A binder for this site has to cover exposed tryptophan and leucine side chains, spread over helices and loops, while also accommodating the arginines and acidic residues beside them. Nonpolar surfaces favor being shielded from water, whereas charged groups are costly to bury without a partner. The target was an antitoxin Xre/MbcA/ParS-like toxin-binding domain-containing protein from Limimaricola, and the binder was a helical miniprotein of 65 residues.

Target sequence: MTATGPRDLEMTDAAGVTARLRRWVPLGAWLAASWRETGRIVGYRDEEDVLYPVCQFDAAGLPLLEMRKVIVALRPVMGEAAIVGWLGTGCTLLGGARPADLLGAPSSAAVGEAARATAREMAQAA

Starting binder: SRRRRDLRRLLRRARRHATGELRREIDEALTPRGFERFARAAVENDEATQDLILRVLRVVVSDDV

The two are predicted to dock like this:
């Protein structure tokens, strides 16, 4: 299932996170929670459910490696909900593009660089 | 449990295509005692175990391309 989240991000629930992987192996929705808990993806709590920005996953449904780099960089200065918001916000360091739109693109390394620069700026402003 | 069943199925599927060190890690995780350790570590969200799960998943999704 998909839905629209903060900043018009395309979102999915835990079952949707693993839906593509079921083509190859039966998997339960538990995997999304494990990935979130271990810092490989971020989610946004919507009442009793957690929704996950779809931009974090490659075509096969696996978390993008760059997304872990983003989380490691931003976690010291941002809560999980703020990171979700950052993914959907036009970023000057990316020429105005949203991180969400570049994560799966050939220029995805720029997203991790932008996250590190953002964290540095926020740490200096504190 | 359902998570344990899923993990066992995943390891068996990946074993069909894994080679080298990953194959050896999968074989160890599929022994009775090895699987008990692997499954418990996965429930506890052990970092190395979740990395192994991702490496295993990458093999499974890549075998058709």
């Amino acid at each position: 299932m998909t839905a629209t989240g903060p900043r018009d991000l395309e979102m999915t629930d835990a079952a949707g996170v693993t839906a593509r992987l079921r083509r190859w192996v039966p998997l339960g929705a538990w995997l999304a929670a494990s990935w979130r808990e271990t810092g490989r993806i971020v989610g946004y709590r919507d009442e009793e459910d957690v929704l996950y920005p779809v931009c974090q996953f490659d075509a096969a449904g696996l978390p993008l490696l760059e997304m872990r780099k983003v989380i490691v960089a931003l976690r010291p200065v941002m809560g999980e909900a703020a990171i979700v918001g950052w993914l959907g916000t036009g970023c000057t360091l990316l020429g105005g593009a949203r991180p969400a739109d570049l994560l799966g693109a050939p220029s995805s390394a720029a997203v991790g660089e932008a996250a590190r620069a953002t964290a540095r700026e926020m740490a200096q402003a504190a | 449990s359902r998570r344990r069943r899923d993990l066992r199925r995943l390891l068996r599927r990946a074993r069909r295509h894994a080679t080298g060190e990953l194959r050896r890690e999968i074989d160890e995780a599929l022994t009775p005692r090895g699987f008990e350790r692997f499954a418990r570590a996965a429930v506890e969200n052990d970092e190395a175990t979740q990395d192994l799960i991702l490496r295993v998943l990458r093999v499974v999704v890549s075998d058709d391309v």

All structures and outcomes here were computed rather than measured, and real binding may differ. Each candidate was compared with the parent sequence, meaning the best design up to that point.

## Candidate 1: L10S

Leu10, in the binder's first helix, had no consistent contact with the target. Changing it to serine gave a predicted loss, and the parent sequence was kept. Ser10 only grazed target Val25 and Leu27. A small polar side chain was probably a poor match for this nonpolar loop, and serine may also have weakened the helix.

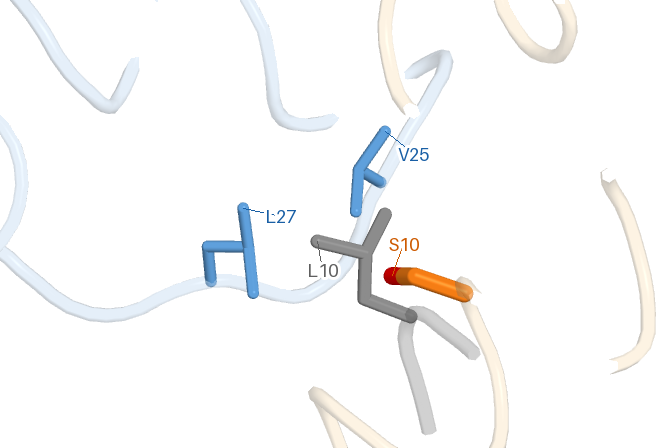
L10S beside target Val25 and Leu27, with the old side chain in gray, the new one in orange and target residues in blue. Dashes in these pictures mark polar contacts in a single prediction; only those that persist from model to model count as bonds in the text.

## Candidate 2: V43E+E47D

Binder Val43, in helix 3, lacked a regular target partner, while Glu47, in helix 4, formed salt bridges with target Arg40 and Arg68. The pair was expected to help and became part of the parent sequence. Asp47 kept both bridges and added a backbone hydrogen bond to Arg40, and Glu43 made no lasting contact. The shorter acid may have let the backbone approach the target, but neither mutation was tested alone.

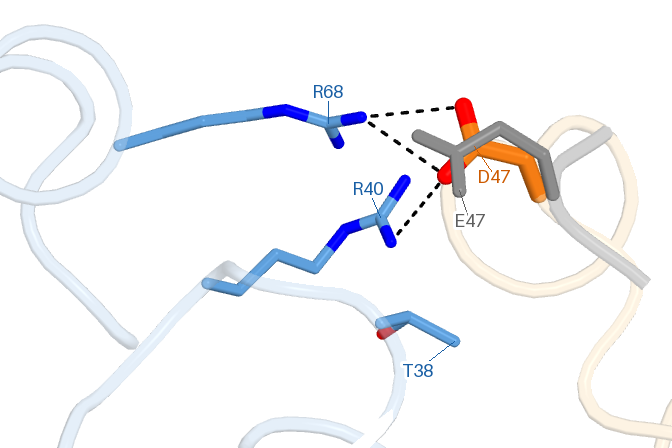
E47D with target Thr38, Arg40 and Arg68.

## Candidate 3: D63E

Asp63, in the binder's tail, had no persistent contact with the target. Lengthening it to glutamate left the prediction about level, so the mutation was not adopted. Glu63 merely brushed target Trp24, and the same charge on a slightly longer side chain apparently offered little.

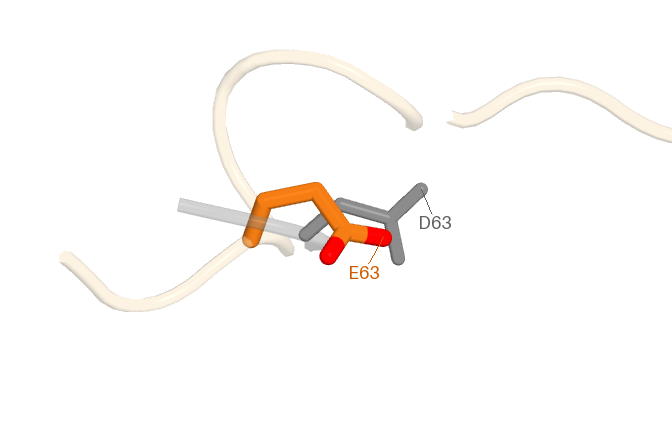
D63E, with no target residue near enough to be drawn.

## Candidate 4: D6A+V61R

Binder Asp6, in helix 1, lay against target Leu27 and Trp30 and hydrogen-bonded to Trp30 and the Gly28 backbone. Binder Val61, in helix 4, touched target Trp24 and Ala60. Neither gain nor loss was predicted, and the parent sequence stood.

Ala6 retained only the Leu27 contact, while Arg61 stayed on Ala60 and formed a salt bridge with target Asp58. Binder Arg58 lost its own bridge to that aspartate, so one arginine may simply have replaced the other. Opposing effects of the two mutations could also have cancelled.

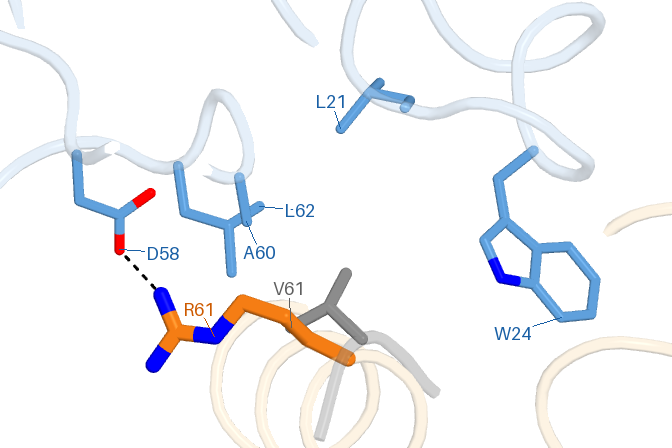
V61R among target Leu21, Trp24, Asp58, Ala60 and Leu62.

## Candidate 5: R9E

This mutation reversed the charge of binder Arg9, a helix 1 residue resting on target Pro26. It was expected to make little difference and was not carried forward. Glu9 rested on the same proline, suggesting that the contact relied on the nonpolar stem that both side chains share.

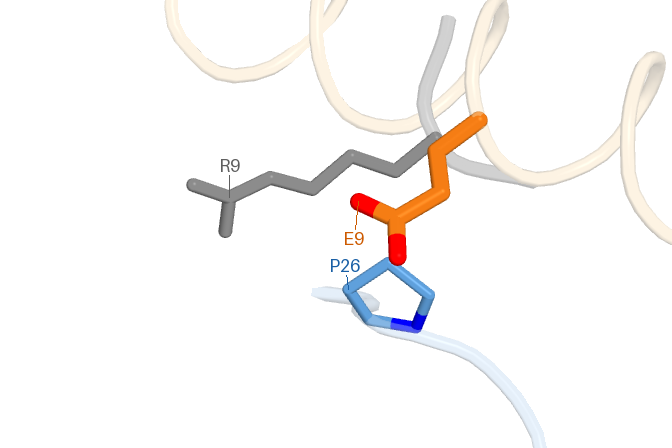
R9E next to target Pro26.

## Candidate 6: V60L

Val60, near the end of binder helix 4, sat against target Trp24. Leucine brought a predicted gain and entered the parent sequence. Leu60 lay against target Val25 instead. Farther along the interface, binder Gln50 gained a hydrogen bond to target Trp35, and binder Gln50 and Leu54 both met target Arg40. The longer side chain may have improved the seating of the whole helix.

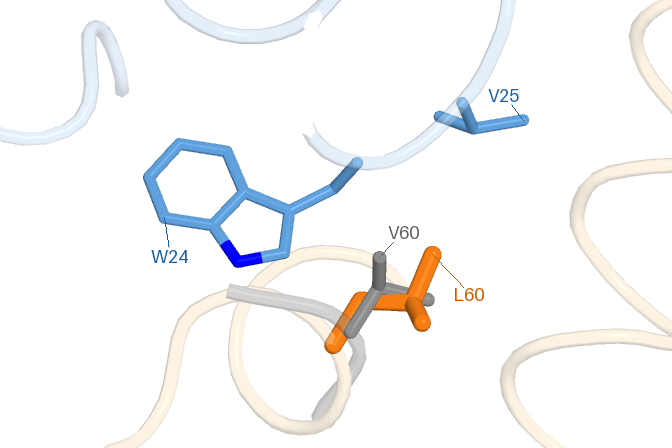
V60L with target Trp24 and Val25.

## Candidate 7: Q50W

Binder Gln50, in helix 4, hydrogen-bonded to target Trp35 and touched Thr38 and Arg40. Replacing it with tryptophan was expected to help, and this candidate became the parent sequence.

Trp50 spread across target Trp30, Ser34, Trp35 and Thr38. Binder Ala42 and Glu43 also came against Trp30, while binder Asp6 gave up its hydrogen bonds and moved from target Leu27 to Pro26. Covering the target helix with a broad aromatic ring probably outweighed the polar contacts that were lost.

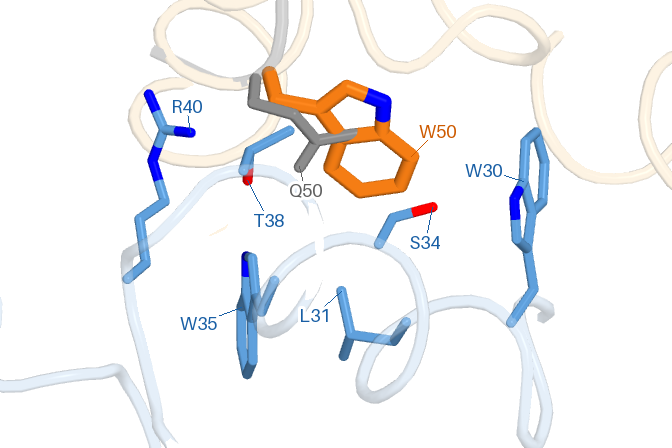
Q50W with target Trp30, Leu31, Ser34, Trp35, Thr38 and Arg40.

## Candidate 8: R58H

Arg58 of binder helix 4 leaned on target Leu62. With histidine there, the prediction was essentially unchanged, and arginine was retained. His58 still met Leu62, although binder Leu57 no longer did. Either side chain seemed able to cover this leucine, with no evident need for a full positive charge.

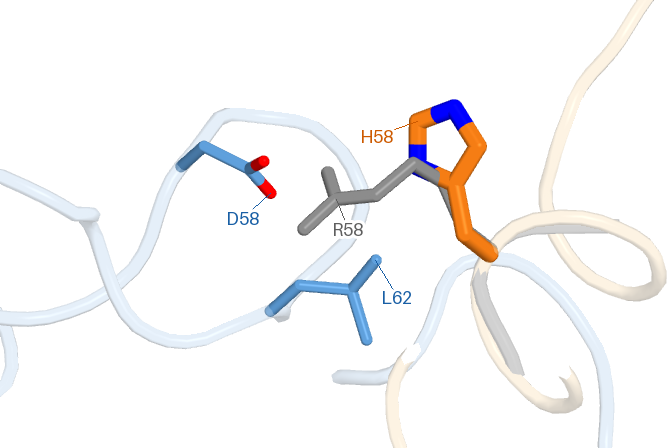
R58H near target Asp58 and Leu62.

## Candidate 9: R3I+D6Q

In the binder's first helix, Arg3 lay against target Trp30 and Asp6 against target Pro26. Mutating both produced a predicted loss, and the pair was set aside.

Ile3 kept the Trp30 contact, and Gln6 reached Leu27 as well as Pro26. Helix 4 gained some packing, but binder Arg9 left Pro26, and binder Ala42 and Glu43 left Trp30. Poorer coverage of that tryptophan may have contributed, though the loss could not be assigned to either mutation.

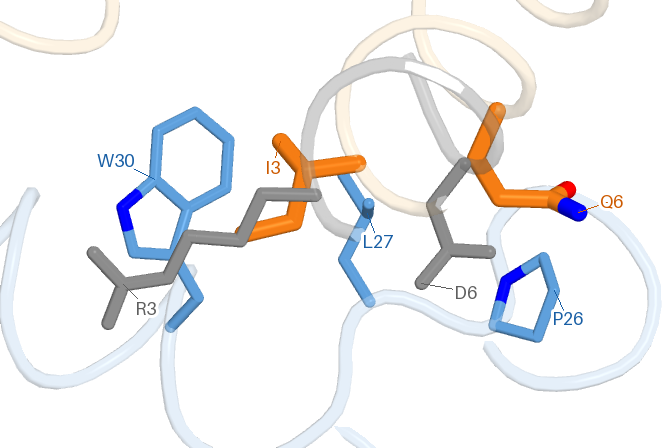
R3I+D6Q with target Pro26, Leu27 and Trp30.

## Candidate 10: N45D+D63E

Binder Asn45, in the loop before helix 4, hydrogen-bonded to target Ser34 and touched Glu37 and Thr38. Binder Asp63 by now formed a salt bridge with target Arg22. Together the mutations were expected to hurt, and neither was kept.

Asp45 preserved the hydrogen bond but placed a negative charge close to Glu37, while Glu63 lost the bridge. Repulsion was a plausible cause. D63E alone had been neutral, but in a parent sequence without the Arg22 bridge, so it may have shared the cost here.

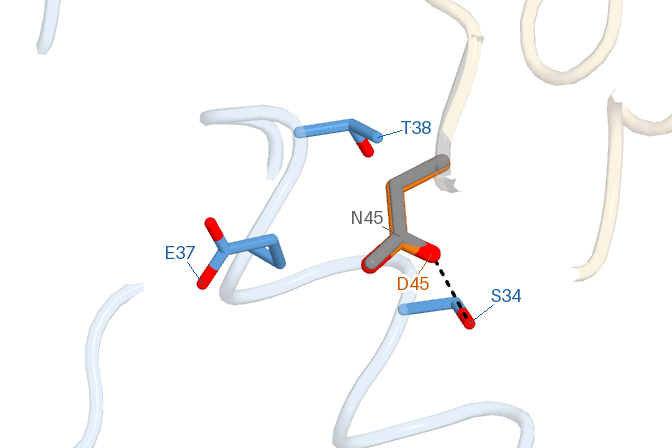
N45D beside target Ser34, Glu37 and Thr38.

## Candidate 11: N45Y

The same binder asparagine, held against target Ser34, Glu37 and Thr38, was changed to tyrosine. The predicted loss was large, and Asn45 stayed. The binder could no longer be placed reliably on the target, so no new contacts could be read. The bulky ring probably did not fit where the small amide had approached the target helix.

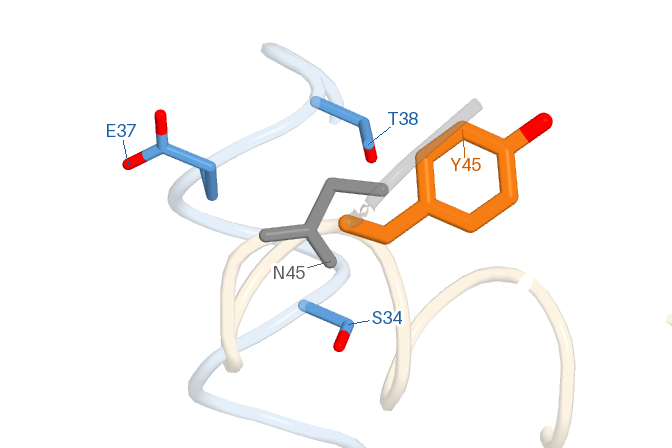
N45Y laid onto the pose of the parent sequence, with target Ser34, Glu37 and Thr38.

## Candidate 12: D47G

Binder Asp47 bridged to target Arg40 and Arg68 and made a backbone hydrogen bond to Arg40. Removing its side chain had no appreciable predicted effect, and the parent sequence remained. Gly47 lost both salt bridges but preserved the backbone bond. The bridges may have contributed little, as often happens when water competes for charged groups.

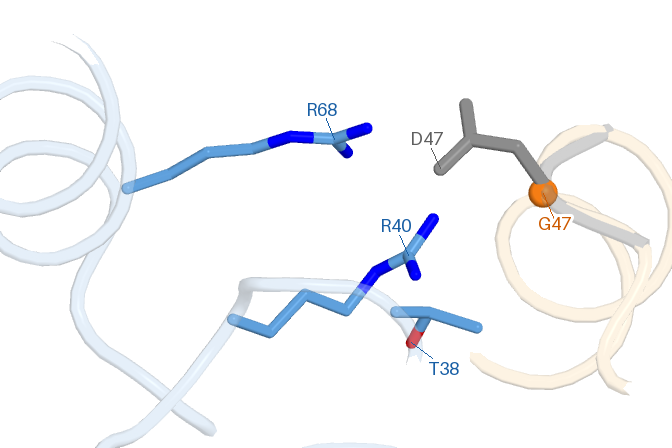
D47G with target Thr38, Arg40 and Arg68.

## Candidate 13: D47E+L60A

These mutations lay at opposite ends of binder helix 4, where Asp47 paired with target Arg40 and Arg68, and Leu60 now only skimmed target Arg23 and Val25. A loss was predicted, so both were dropped.

Glu47 kept the backbone bond and the Arg68 bridge but lost the Arg40 bridge, and Ala60 settled on target Trp24. Binder helix 1 traded contacts with target Val25 and Pro26 for others with Trp24 and Leu27. Since glycine had been tolerated at 47 and leucine had helped at 60, the small alanine was a reasonable suspect, although the longer acid could also have interfered.

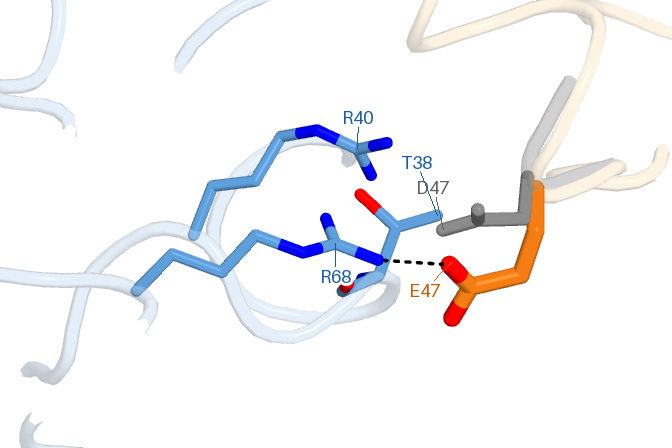
D47E with target Thr38, Arg40 and Arg68.

## Candidate 14: W50F+V61L

Binder Trp50 covered target Trp30, Ser34, Trp35 and Thr38, while binder Val61 nestled among target Leu21, Ala60 and Leu62. The combination was expected to hurt badly and was not adopted.

The binder shifted on the target. Phe50 met target Trp35, Arg40, Pro63 and Leu65, and Leu61 met target Arg20, Leu21 and Leu62. Binder Asn45 found new hydrogen bonds, but helix 1 lost contacts along the target loop from Trp24 to Pro26. The smaller ring may have failed to hold the original position, or the longer leucine may have displaced it; the two effects were not separated.

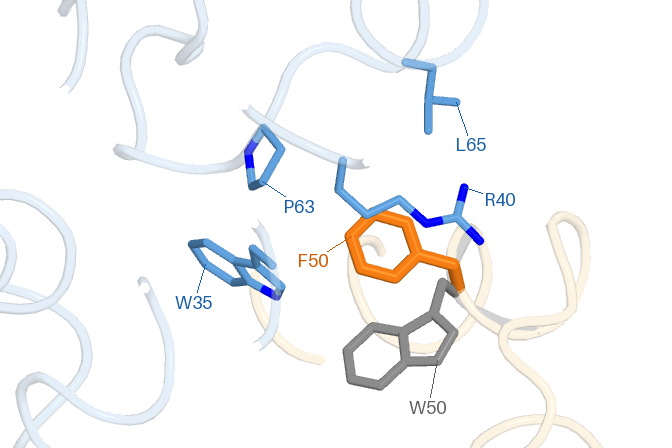
W50F with target Trp35, Arg40, Pro63 and Leu65, with the old binder laid onto the new pose.

## Candidate 15: L10K

Binder Leu10, which in this parent sequence rested on target Val25 and Pro26, was replaced with lysine. A large predicted loss followed, and leucine was kept. No dependable arrangement of the complex emerged. Taken with the serine result, this suggested a need for a hydrophobic side chain, with a charge being especially costly against the nonpolar loop.

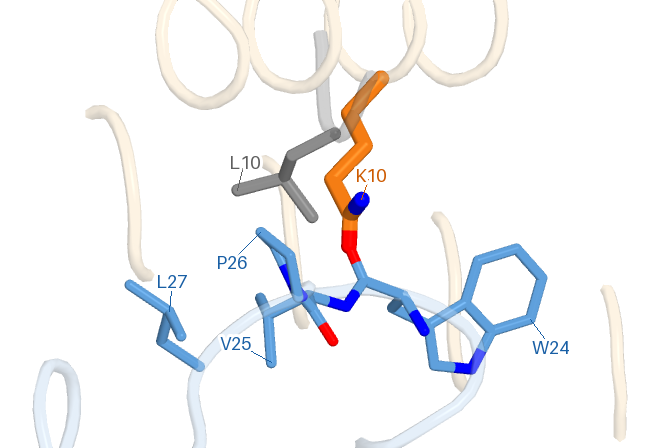
L10K with target Trp24, Val25, Pro26 and Leu27.

## Candidate 16: V61Y

Binder Val61 occupied the patch formed by target Leu21, Ala60 and Leu62. Tyrosine there was expected to hurt, leaving the parent sequence as it was. Tyr61 kept those partners, reached target Arg22 and Arg23, and hydrogen-bonded to the Arg23 backbone. However, binder Leu54 lost target Leu62, and binder Leu57 lost target Leu31. The large ring may have gained its own contacts by propping the neighboring leucines away.

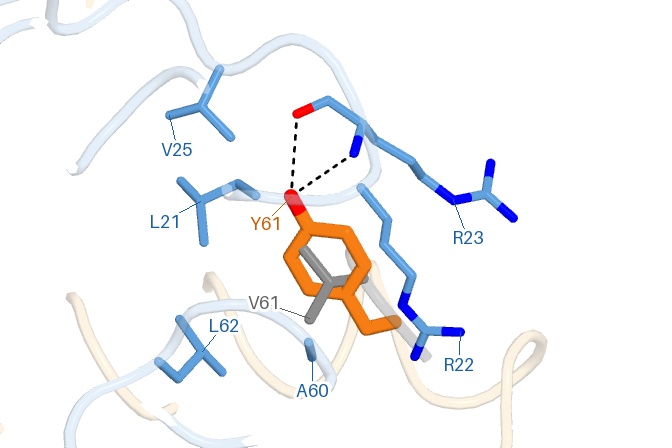
V61Y among target Leu21, Arg22, Arg23, Val25, Ala60 and Leu62.

## Candidate 17: D51N

Asp51, in binder helix 4, formed a salt bridge with target Arg40. Its neutral counterpart, asparagine, gave a predicted loss and was not retained. Asn51 still hydrogen-bonded to Arg40, and target Leu31 contacted binder Trp50 in place of Leu57. Because the two side chains are so close in size, the missing charge was the likeliest explanation.

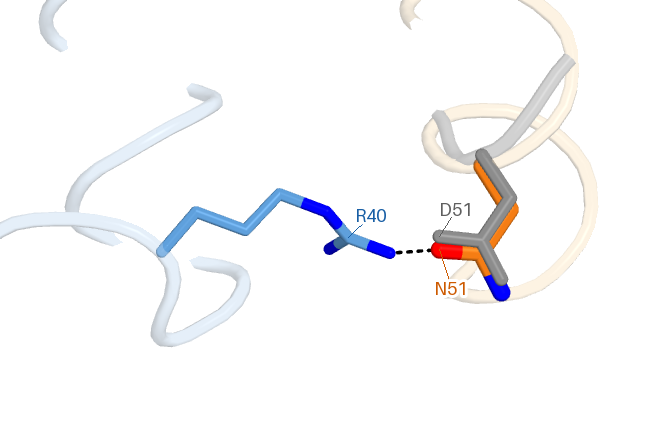
D51N beside target Arg40.

## What the predictions favored

The best design was candidate 7, carrying V43E+E47D+Q50W+V60L. It showed a large predicted gain over the start, and its interface was modelled with confidence.

Final binder: SRRRRDLRRLLRRARRHATGELRREIDEALTPRGFERFARAAEENDDATWDLILRVLRVLVSDDV

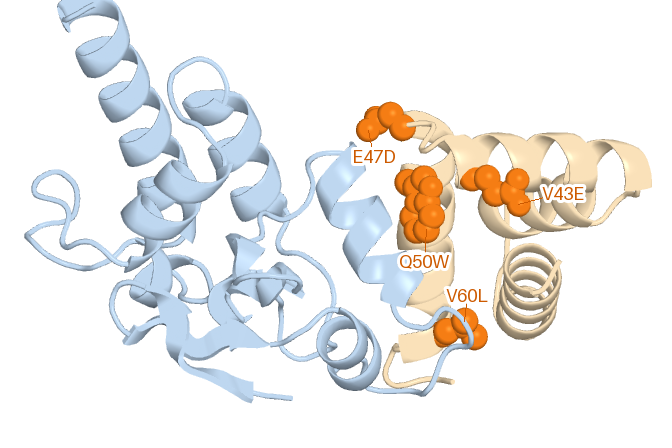
The whole final complex, with the target in pale blue, the binder in pale orange and side chains that differ from the start as orange spheres.

The predictions favored a hydrophobic face on binder helix 4. This comprised tryptophan at 50 across the target helix, Leu54 and Leu57 against target Trp35 and Leu62, leucine at 60 despite its light final contact, and a compact valine at 61. On binder helix 1, they favored a nonpolar Leu10 against target Val25 and Pro26. The preferred polar partners were a small neutral amide at binder position 45 for target Ser34 and an acid at 51 for target Arg40. Binder positions 9, 47 and 58 each tolerated a change in charge.

The changes to avoid, as predicted, were a polar or charged residue at 10, a bulky aromatic ring at 45 or 61, and loss of the charge at 51. An acid at 45, a smaller ring at 50 and alanine at 60 also looked unfavorable, with less certainty because each was tested only alongside another mutation.